Interviewer: The target is a putative polyhydroxyalkanoate system protein from Parvularcula, possibly just one domain of it: MARPVTVTISHEHSKEEARRRLDEGIGKLTSQFGSLAKVKHDWRGDTLDFKVRAMMQSVNGNIDVFDDYVRITVVLPDLLAGMAEKVTNNIQKQGQILLEKK

The starting binder is a nanobody, numbered sequentially along its chain: QVKLEESGGGLVQAGRSLRLSCAASEHLFSRFVMGWFRQAPGKERESVAVIYKIRDHKSYADSVKGRFTISRDNAKKTLYLQMNSLKPEDTAVYYCAALKDLFELKASWGQGTQVTVSS

Modelled complex:
Amino acid sequence: MARPVTVTISHEHSKEEARRRLDEGIGKLTSQFGSLAKVKHDWRGDTLDFKVRAMMQSVNGNIDVFDDYVRITVVLPDLLAGMAEKVTNNIQKQGQILLEKK
Amino acid sequence: QVKLEESGGGLVQAGRSLRLSCAASEHLFSRFVMGWFRQAPGKERESVAVIYKIRDHKSYADSVKGRFTISRDNAKKTLYLQMNSLKPEDTAVYYCAALKDLFELKASWGQGTQVTVSS
Repeated sequence: MARPVTVTISHEHSKEEARRRLDEGIGKLTSQFGSLAKVKHDWRGDTLDFKVRAMMQSVNGNIDVFDDYVRITVVLPDLLAGMAEKVTNNIQKQGQILLEKK
Repeated sequence: QVKLEESGGGLVQAGRSLRLSCAASEHLFSRFVMGWFRQAPGKERESVAVIYKIRDHKSYADSVKGRFTISRDNAKKTLYLQMNSLKPEDTAVYYCAALKDLFELKASWGQGTQVTVSS
């Protein structure tokens, strides 16, 4: 059974700057994965949709950008559902770093 | 220093079998995901078979399902790929890879072993 994980991260940027930083972060992931994974993402207004296919598993989700926070939703495949806490913690850590004021 | 080392490749007639082995150092064995990849001349590297630490769950590329079997022997720290009913299309360099988890974005790779299937 697929399991969604949702994380909220505060930010002090404009929406435009928050979007730029999120786009940069996705770009870094794409580069770091190399031949191990395929990463796709598309913006729909203030929502970034993404899909990662790696090691024969697919993870998808979205990031909704608001004035003072973002909401990140990741849908874990059944095999990875038991890792929801680790995924939540990692997203929170990486998202906070990416969206830090300085 | 090589921490993953493939062996067992060679030239074989179509319809025959080969068994590939991947010897792993202690710190690379039992990673979250281990697997076999292959790269044919002029083509991108593709995944063939993976085995997950979670219940030794196994997944296969459609092109090899029913013909190839991935397994591992914990005592020998060795990952295997049994390749039956080989076809010329299976000709490639086969690589072993190990990934600790999805958040460490760095895989360890072997040097590769050539498999050539003649008609």

Where does it sit?

Designer: On a largely hydrophobic surface, where the target offers F33, L79, L80 and V87 from helices and L36, M55, M56 and M83 from loops, alongside polar Q57 and N90. All structures and binding outcomes here are computed rather than measured.

Interviewer: The start is the running best for now. What does L to D at position 105, in CDR3, do?

Designer: Predicted binding is weaker. The binder's leucine lies against target F33, and the variant has no reliable pose. A charged carboxylate is probably a poor partner for that ring.

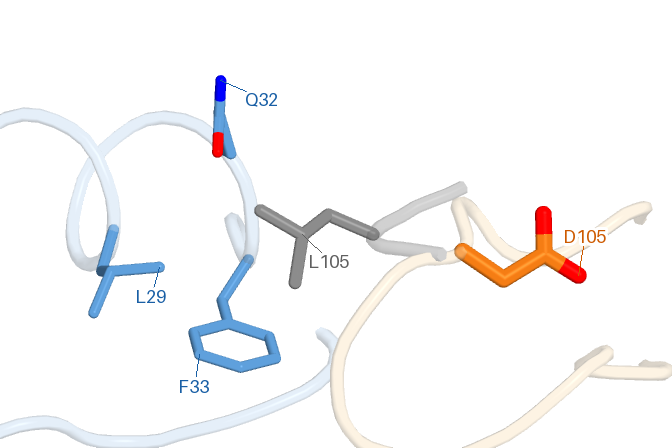
L to D at binder position 105 near target L29, Q32 and F33, with the old side chain gray, the new one orange and target residues blue. In every panel, a dashed line is a polar contact in that particular model; a bond that most other predictions lack is treated as absent in the text.

Interviewer: And V to Y at position 50, in CDR2?

Designer: That also weakens predicted binding. Valine nestles against target M55 and M56, where tyrosine may be too bulky, though the variant's placement is uncertain.

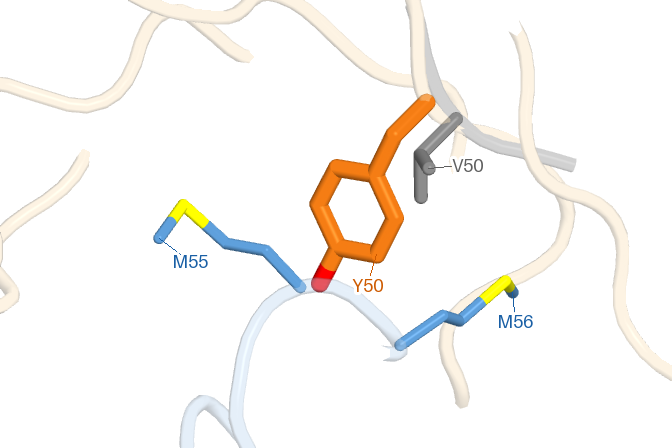
V to Y at position 50, beside target M55 and M56.

Interviewer: Next come I to Y at position 54 and L to Y at 105.

Designer: The pair gives weaker predicted binding and no trustworthy structure. The original side chains touch target L79 and F33 respectively. Either ring could crowd its neighbor.

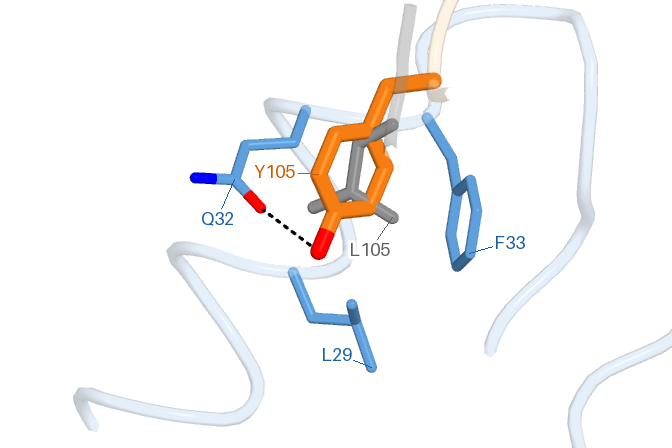
L to Y at position 105, with target L29, Q32 and F33.

Interviewer: What about Y to Q at position 52, S to N at 59 and F to R at 103?

Designer: Predicted binding is far weaker, with no dependable pose. Binder Y52 hydrogen-bonds to target Q57 and the M55 backbone, and rests on Q57 and L79. Binder S59 meets target M56, while F103 in CDR3 covers target V87 and N90. Removing two aromatic rings plausibly costs much of the packing.

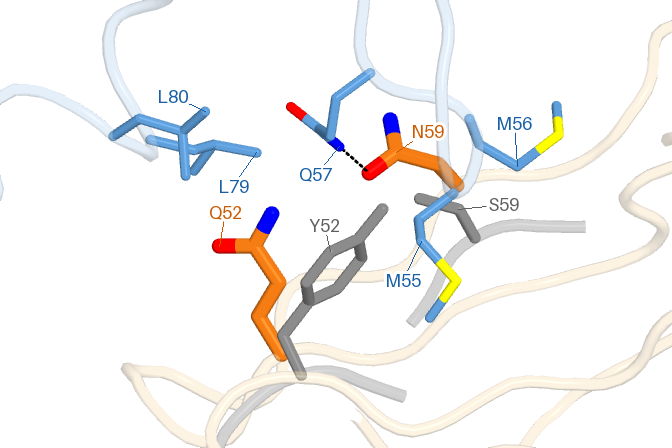
Y to Q at position 52 and S to N at 59, near target M55, M56, Q57 and L79.

Interviewer: Take F to L at position 103, L to T at 105 and A to S at 107.

Designer: It comes out weaker in predicted binding, and cannot be placed with confidence. The original residues line target V87, N90, F33 and L36, and smaller or more polar replacements may cover them less well.

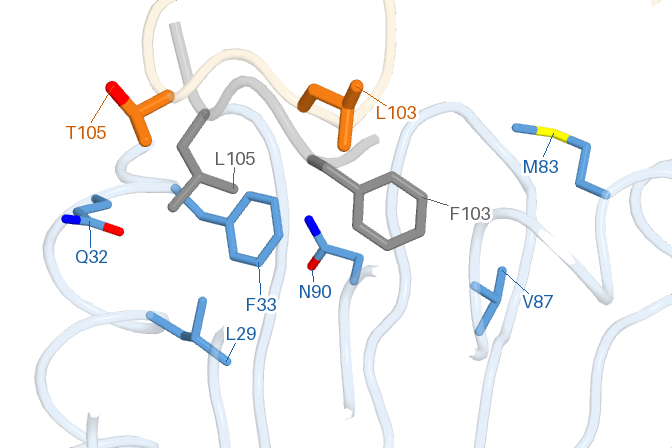
F to L at position 103 and L to T at 105, near target F33, V87 and N90.

Interviewer: How about Y to W at position 52, F to I at 103 and A to G at 107?

Designer: Predicted binding is much weaker, and the pose is unresolved. Together they alter contacts around target M55, V87 and L36, so no single substitution can be blamed.

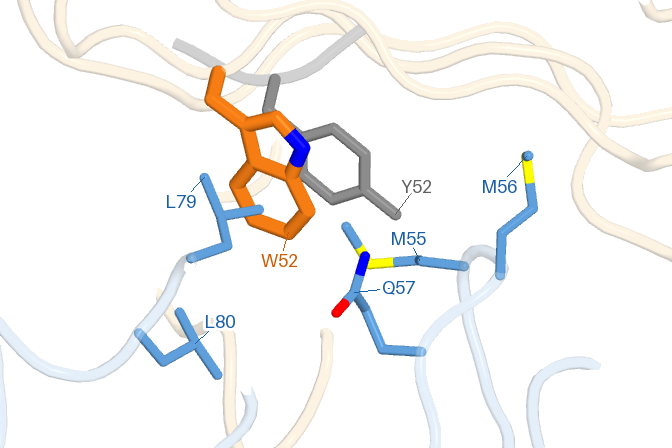
Y to W at position 52, with target M55, Q57, L79 and L80.

Interviewer: Then I to L at position 54, F to N at 103 and L to S at 105?

Designer: Far weaker binding is predicted, without a credible pose. Position 54 stays hydrophobic beside target L79, but small polar groups replace the partners of target V87 and F33, which seems the likelier cost.

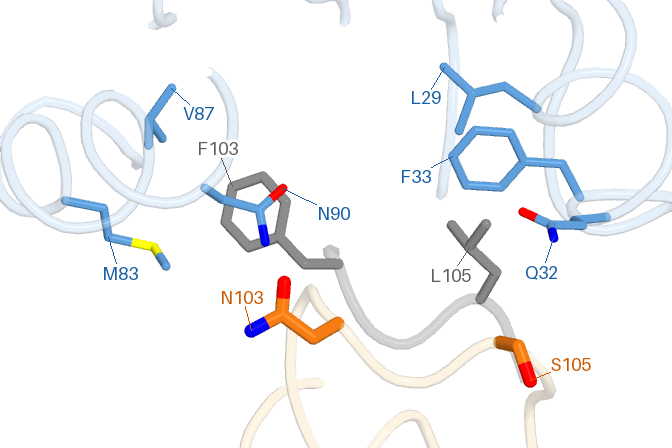
L to S at position 105 and F to N at 103, near target F33, V87 and N90.

Interviewer: What does Y to Q at position 52 do alone?

Designer: It weakens predicted binding and leaves the placement uncertain. Glutamine can hydrogen-bond, but lacks the broad face tyrosine lays on target Q57 and L79, suggesting the ring matters.

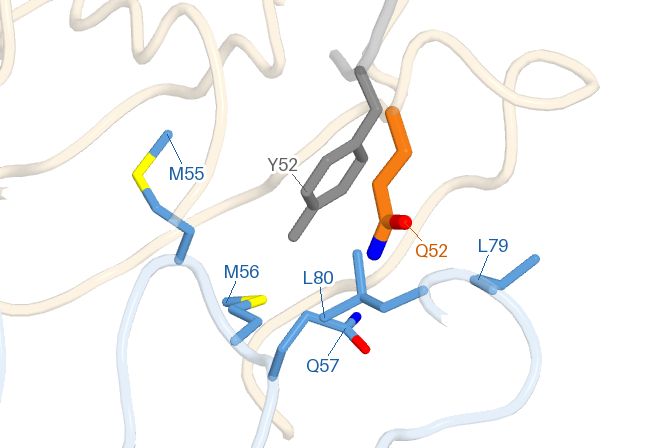
Y to Q at position 52, beside target M55, Q57 and L79.

Interviewer: Now Y to W at position 52, with A to W at 97.

Designer: Predicted binding is stronger, making this the running best. Binder W52 gives up tyrosine's hydrogen bonds but spreads over target M55, Q57, L79 and L80. In CDR3, W97 reaches target L36 and M55, where alanine had no lasting contact. Binder L102 also picks up target M55 as binder F37 loses it. Added hydrophobic burial probably helps, though the two tryptophans' shares cannot be separated.

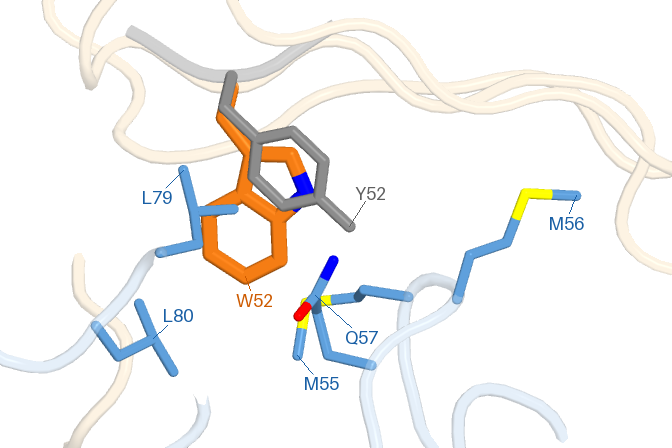
Y to W at position 52, among target M55, Q57, L79 and L80.

Interviewer: From there, R to H at position 55, H to E at 57 and L to S at 102?

Designer: Predicted binding becomes far weaker, with no settled pose. In the running best, binder R55 grazes target L79, H57 rests on it, and L102 touches target M55 and M83. Glutamate and serine likely suit those nonpolar neighbors poorly.

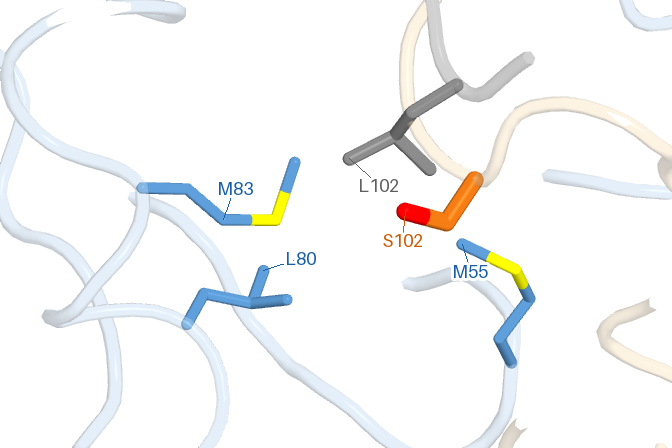
L to S at position 102, with target M55, L80 and M83.

Interviewer: And just H to I at position 57?

Designer: This too is far weaker in predicted binding. Both side chains touch target L79, so the contacts do not explain the drop.

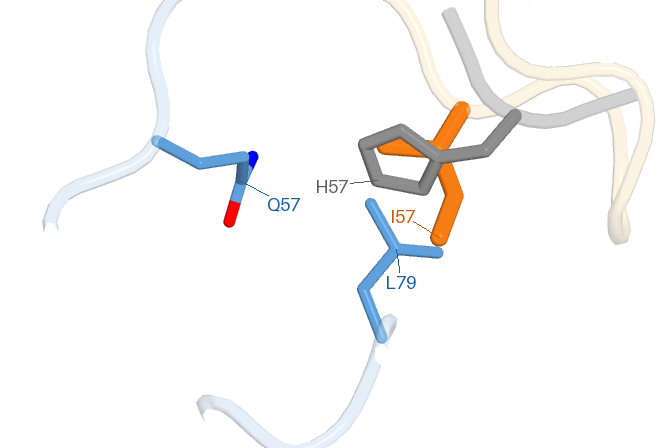
H to I at position 57, beside target Q57 and L79.

Interviewer: Consider I to V at position 54, H to Y at 57 and L to I at 102.

Designer: Binding is predicted to be weaker. The first two keep target L79, but binder I102 holds only target M83 and loses M55. Isoleucine's different branching may shorten its reach.

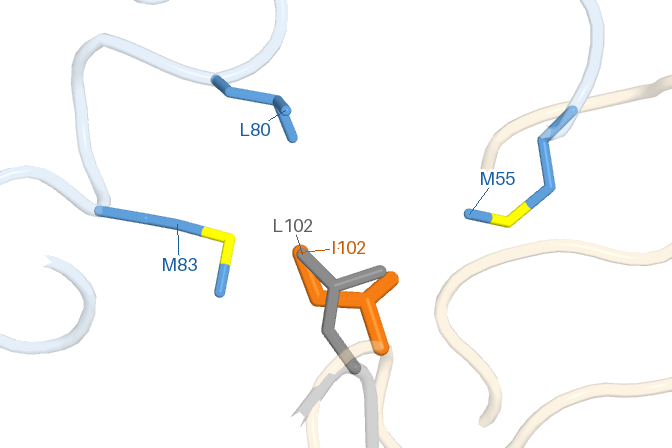
L to I at position 102, near target M55, L80 and M83.

Interviewer: What happens with W to Y at position 52, L to G at 102 and F to D at 103?

Designer: Predicted binding weakens. Tyrosine regains its hydrogen bonds, but binder G102 and D103 merely brush target K86, where their predecessors together covered M55, M83, K86, V87 and N90. The pose moves, and binder F32 leaves target M83. The lost CDR3 packing is the likely cause.

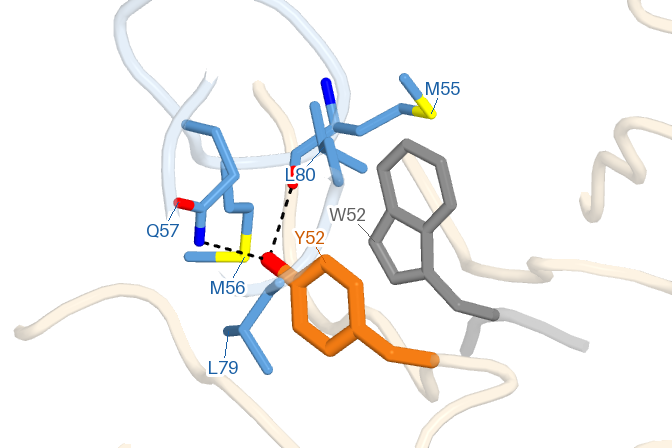
W to Y at position 52, with target M55, Q57, L79 and L80.

Interviewer: And W to N at position 52, W to A at 97 and F to L at 103?

Designer: The prediction is for far weaker binding, with no convincing pose. Three aromatics spanning target L36, M55, L79 and V87 disappear together, presumably taking much buried surface with them.

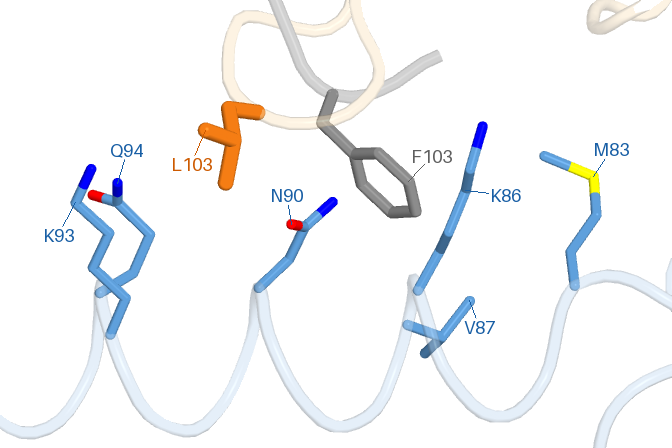
F to L at position 103, near target M83, K86, V87 and N90.

Interviewer: What about L to P at position 105?

Designer: Predicted binding is stronger, and proline joins the running best. It keeps target F33 and adds Q32. Its compact nonpolar ring may fit closely and stiffen the loop.

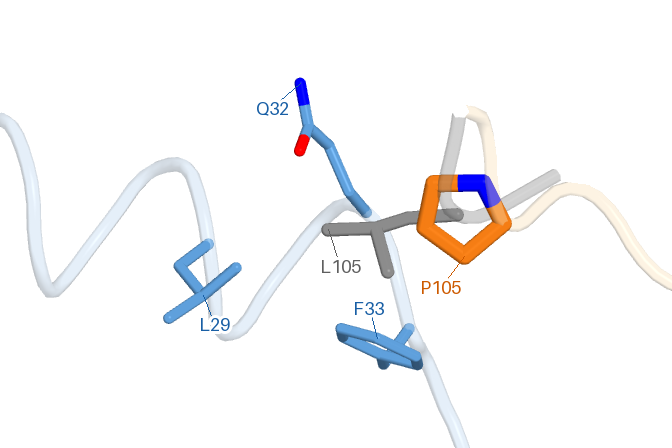
L to P at position 105, beside target L29, Q32 and F33.

Interviewer: Next, K to R at both positions 53 and 58.

Designer: Predicted binding is essentially unchanged, so neither is kept. Both retain their charge and stay without steady target contact, although binder S47 gains target M56.

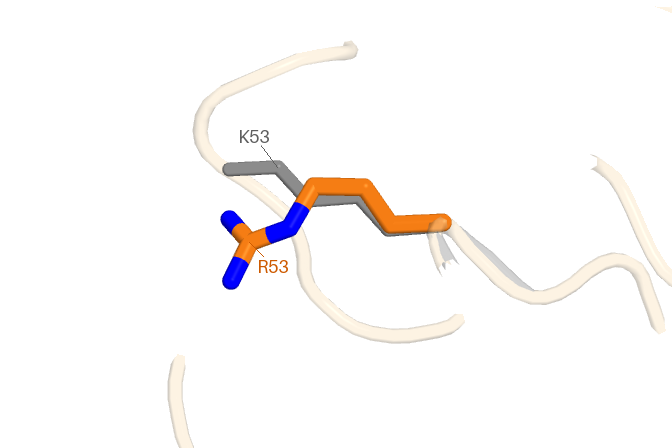
K to R at position 53, with no target residue close enough to draw.

Interviewer: How do F to E at position 32, L to Y at 99 and L to V at 102 fare?

Designer: They give weaker predicted binding. In CDR1, binder E32 trades packing on target M83 for a salt bridge with K86, and binder Y99 adds target F33 to M55. But binder V102 only skims target M83, F33 and M55, and binder F103 loses M83. Uncovering that methionine appears to outweigh the gains.

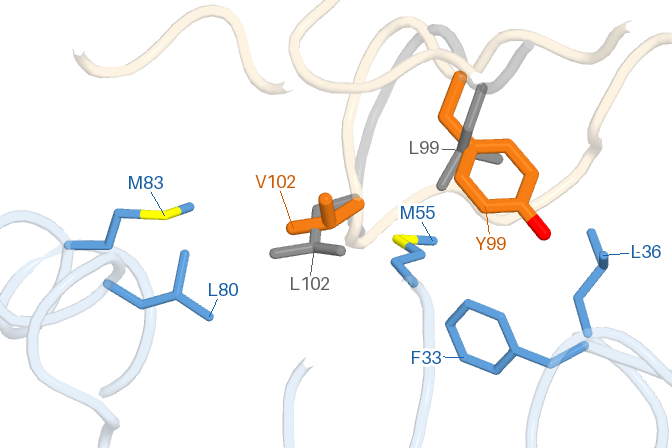
L to V at position 102 and L to Y at 99, near target F33, M55 and M83.

Interviewer: And R to F at position 31, K to R at 58 and E to K at 104?

Designer: Predicted binding strengthens, and all three enter the running best. None touches the target consistently, before or after. Binder S47 gains target M56, but it did so in the previous trial with R58 without benefit, so the contacts leave this result unexplained.

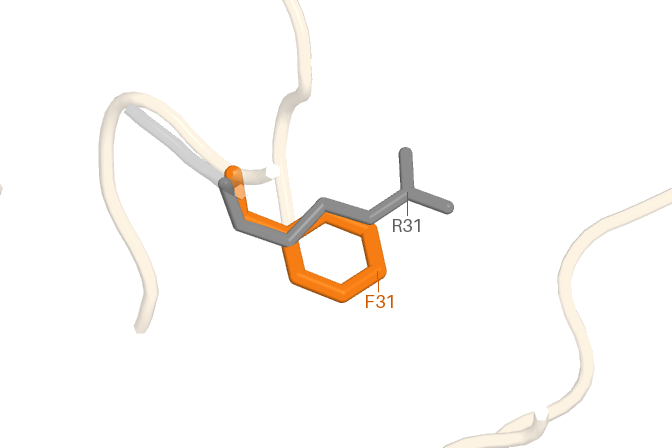
R to F at position 31, with no target residue near enough to draw.

Interviewer: Which design is best overall?

Designer: That one, carrying F31, W52, R58, W97, K104 and P105. Its predicted binding is far stronger than the start's, with moderate confidence in the interface. Its sequence is: QVKLEESGGGLVQAGRSLRLSCAASEHLFSFFVMGWFRQAPGKERESVAVIWKIRDHRSYADSVKGRFTISRDNAKKTLYLQMNSLKPEDTAVYYCWALKDLFKPKASWGQGTQVTVSS

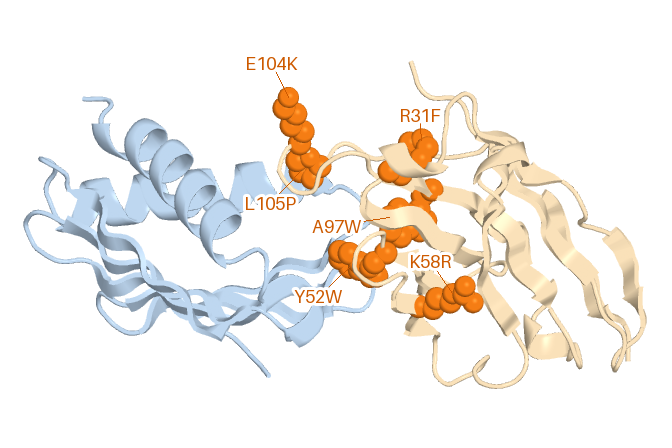
The final complex, with the target pale blue, the binder pale orange and side chains that differ from the start as orange spheres.

Interviewer: So what does this target want from a binder?

Designer: The predictions favor broad, well-fitted hydrophobic cover. That means an aromatic at 52 over target M55, Q57, L79 and L80, best seen as tryptophan paired with W97 against target L36 and M55. They favor proline at 105 against target Q32 and F33, valine at 50 beside the target's M55 and M56, and histidine at 57 by target L79. Binder F32, L102 and F103 cover target M83, with F103 extending to V87 and N90, though these were changed only in combinations. Modelled salt bridges join binder E44 to target K38 and binder R55 to target D78, but neither is tested in isolation.

The predictions argue against extra bulk at 50, glutamine at 52, isoleucine at 57, aspartate at 105, and trading the packing around target M83 for small or charged side chains.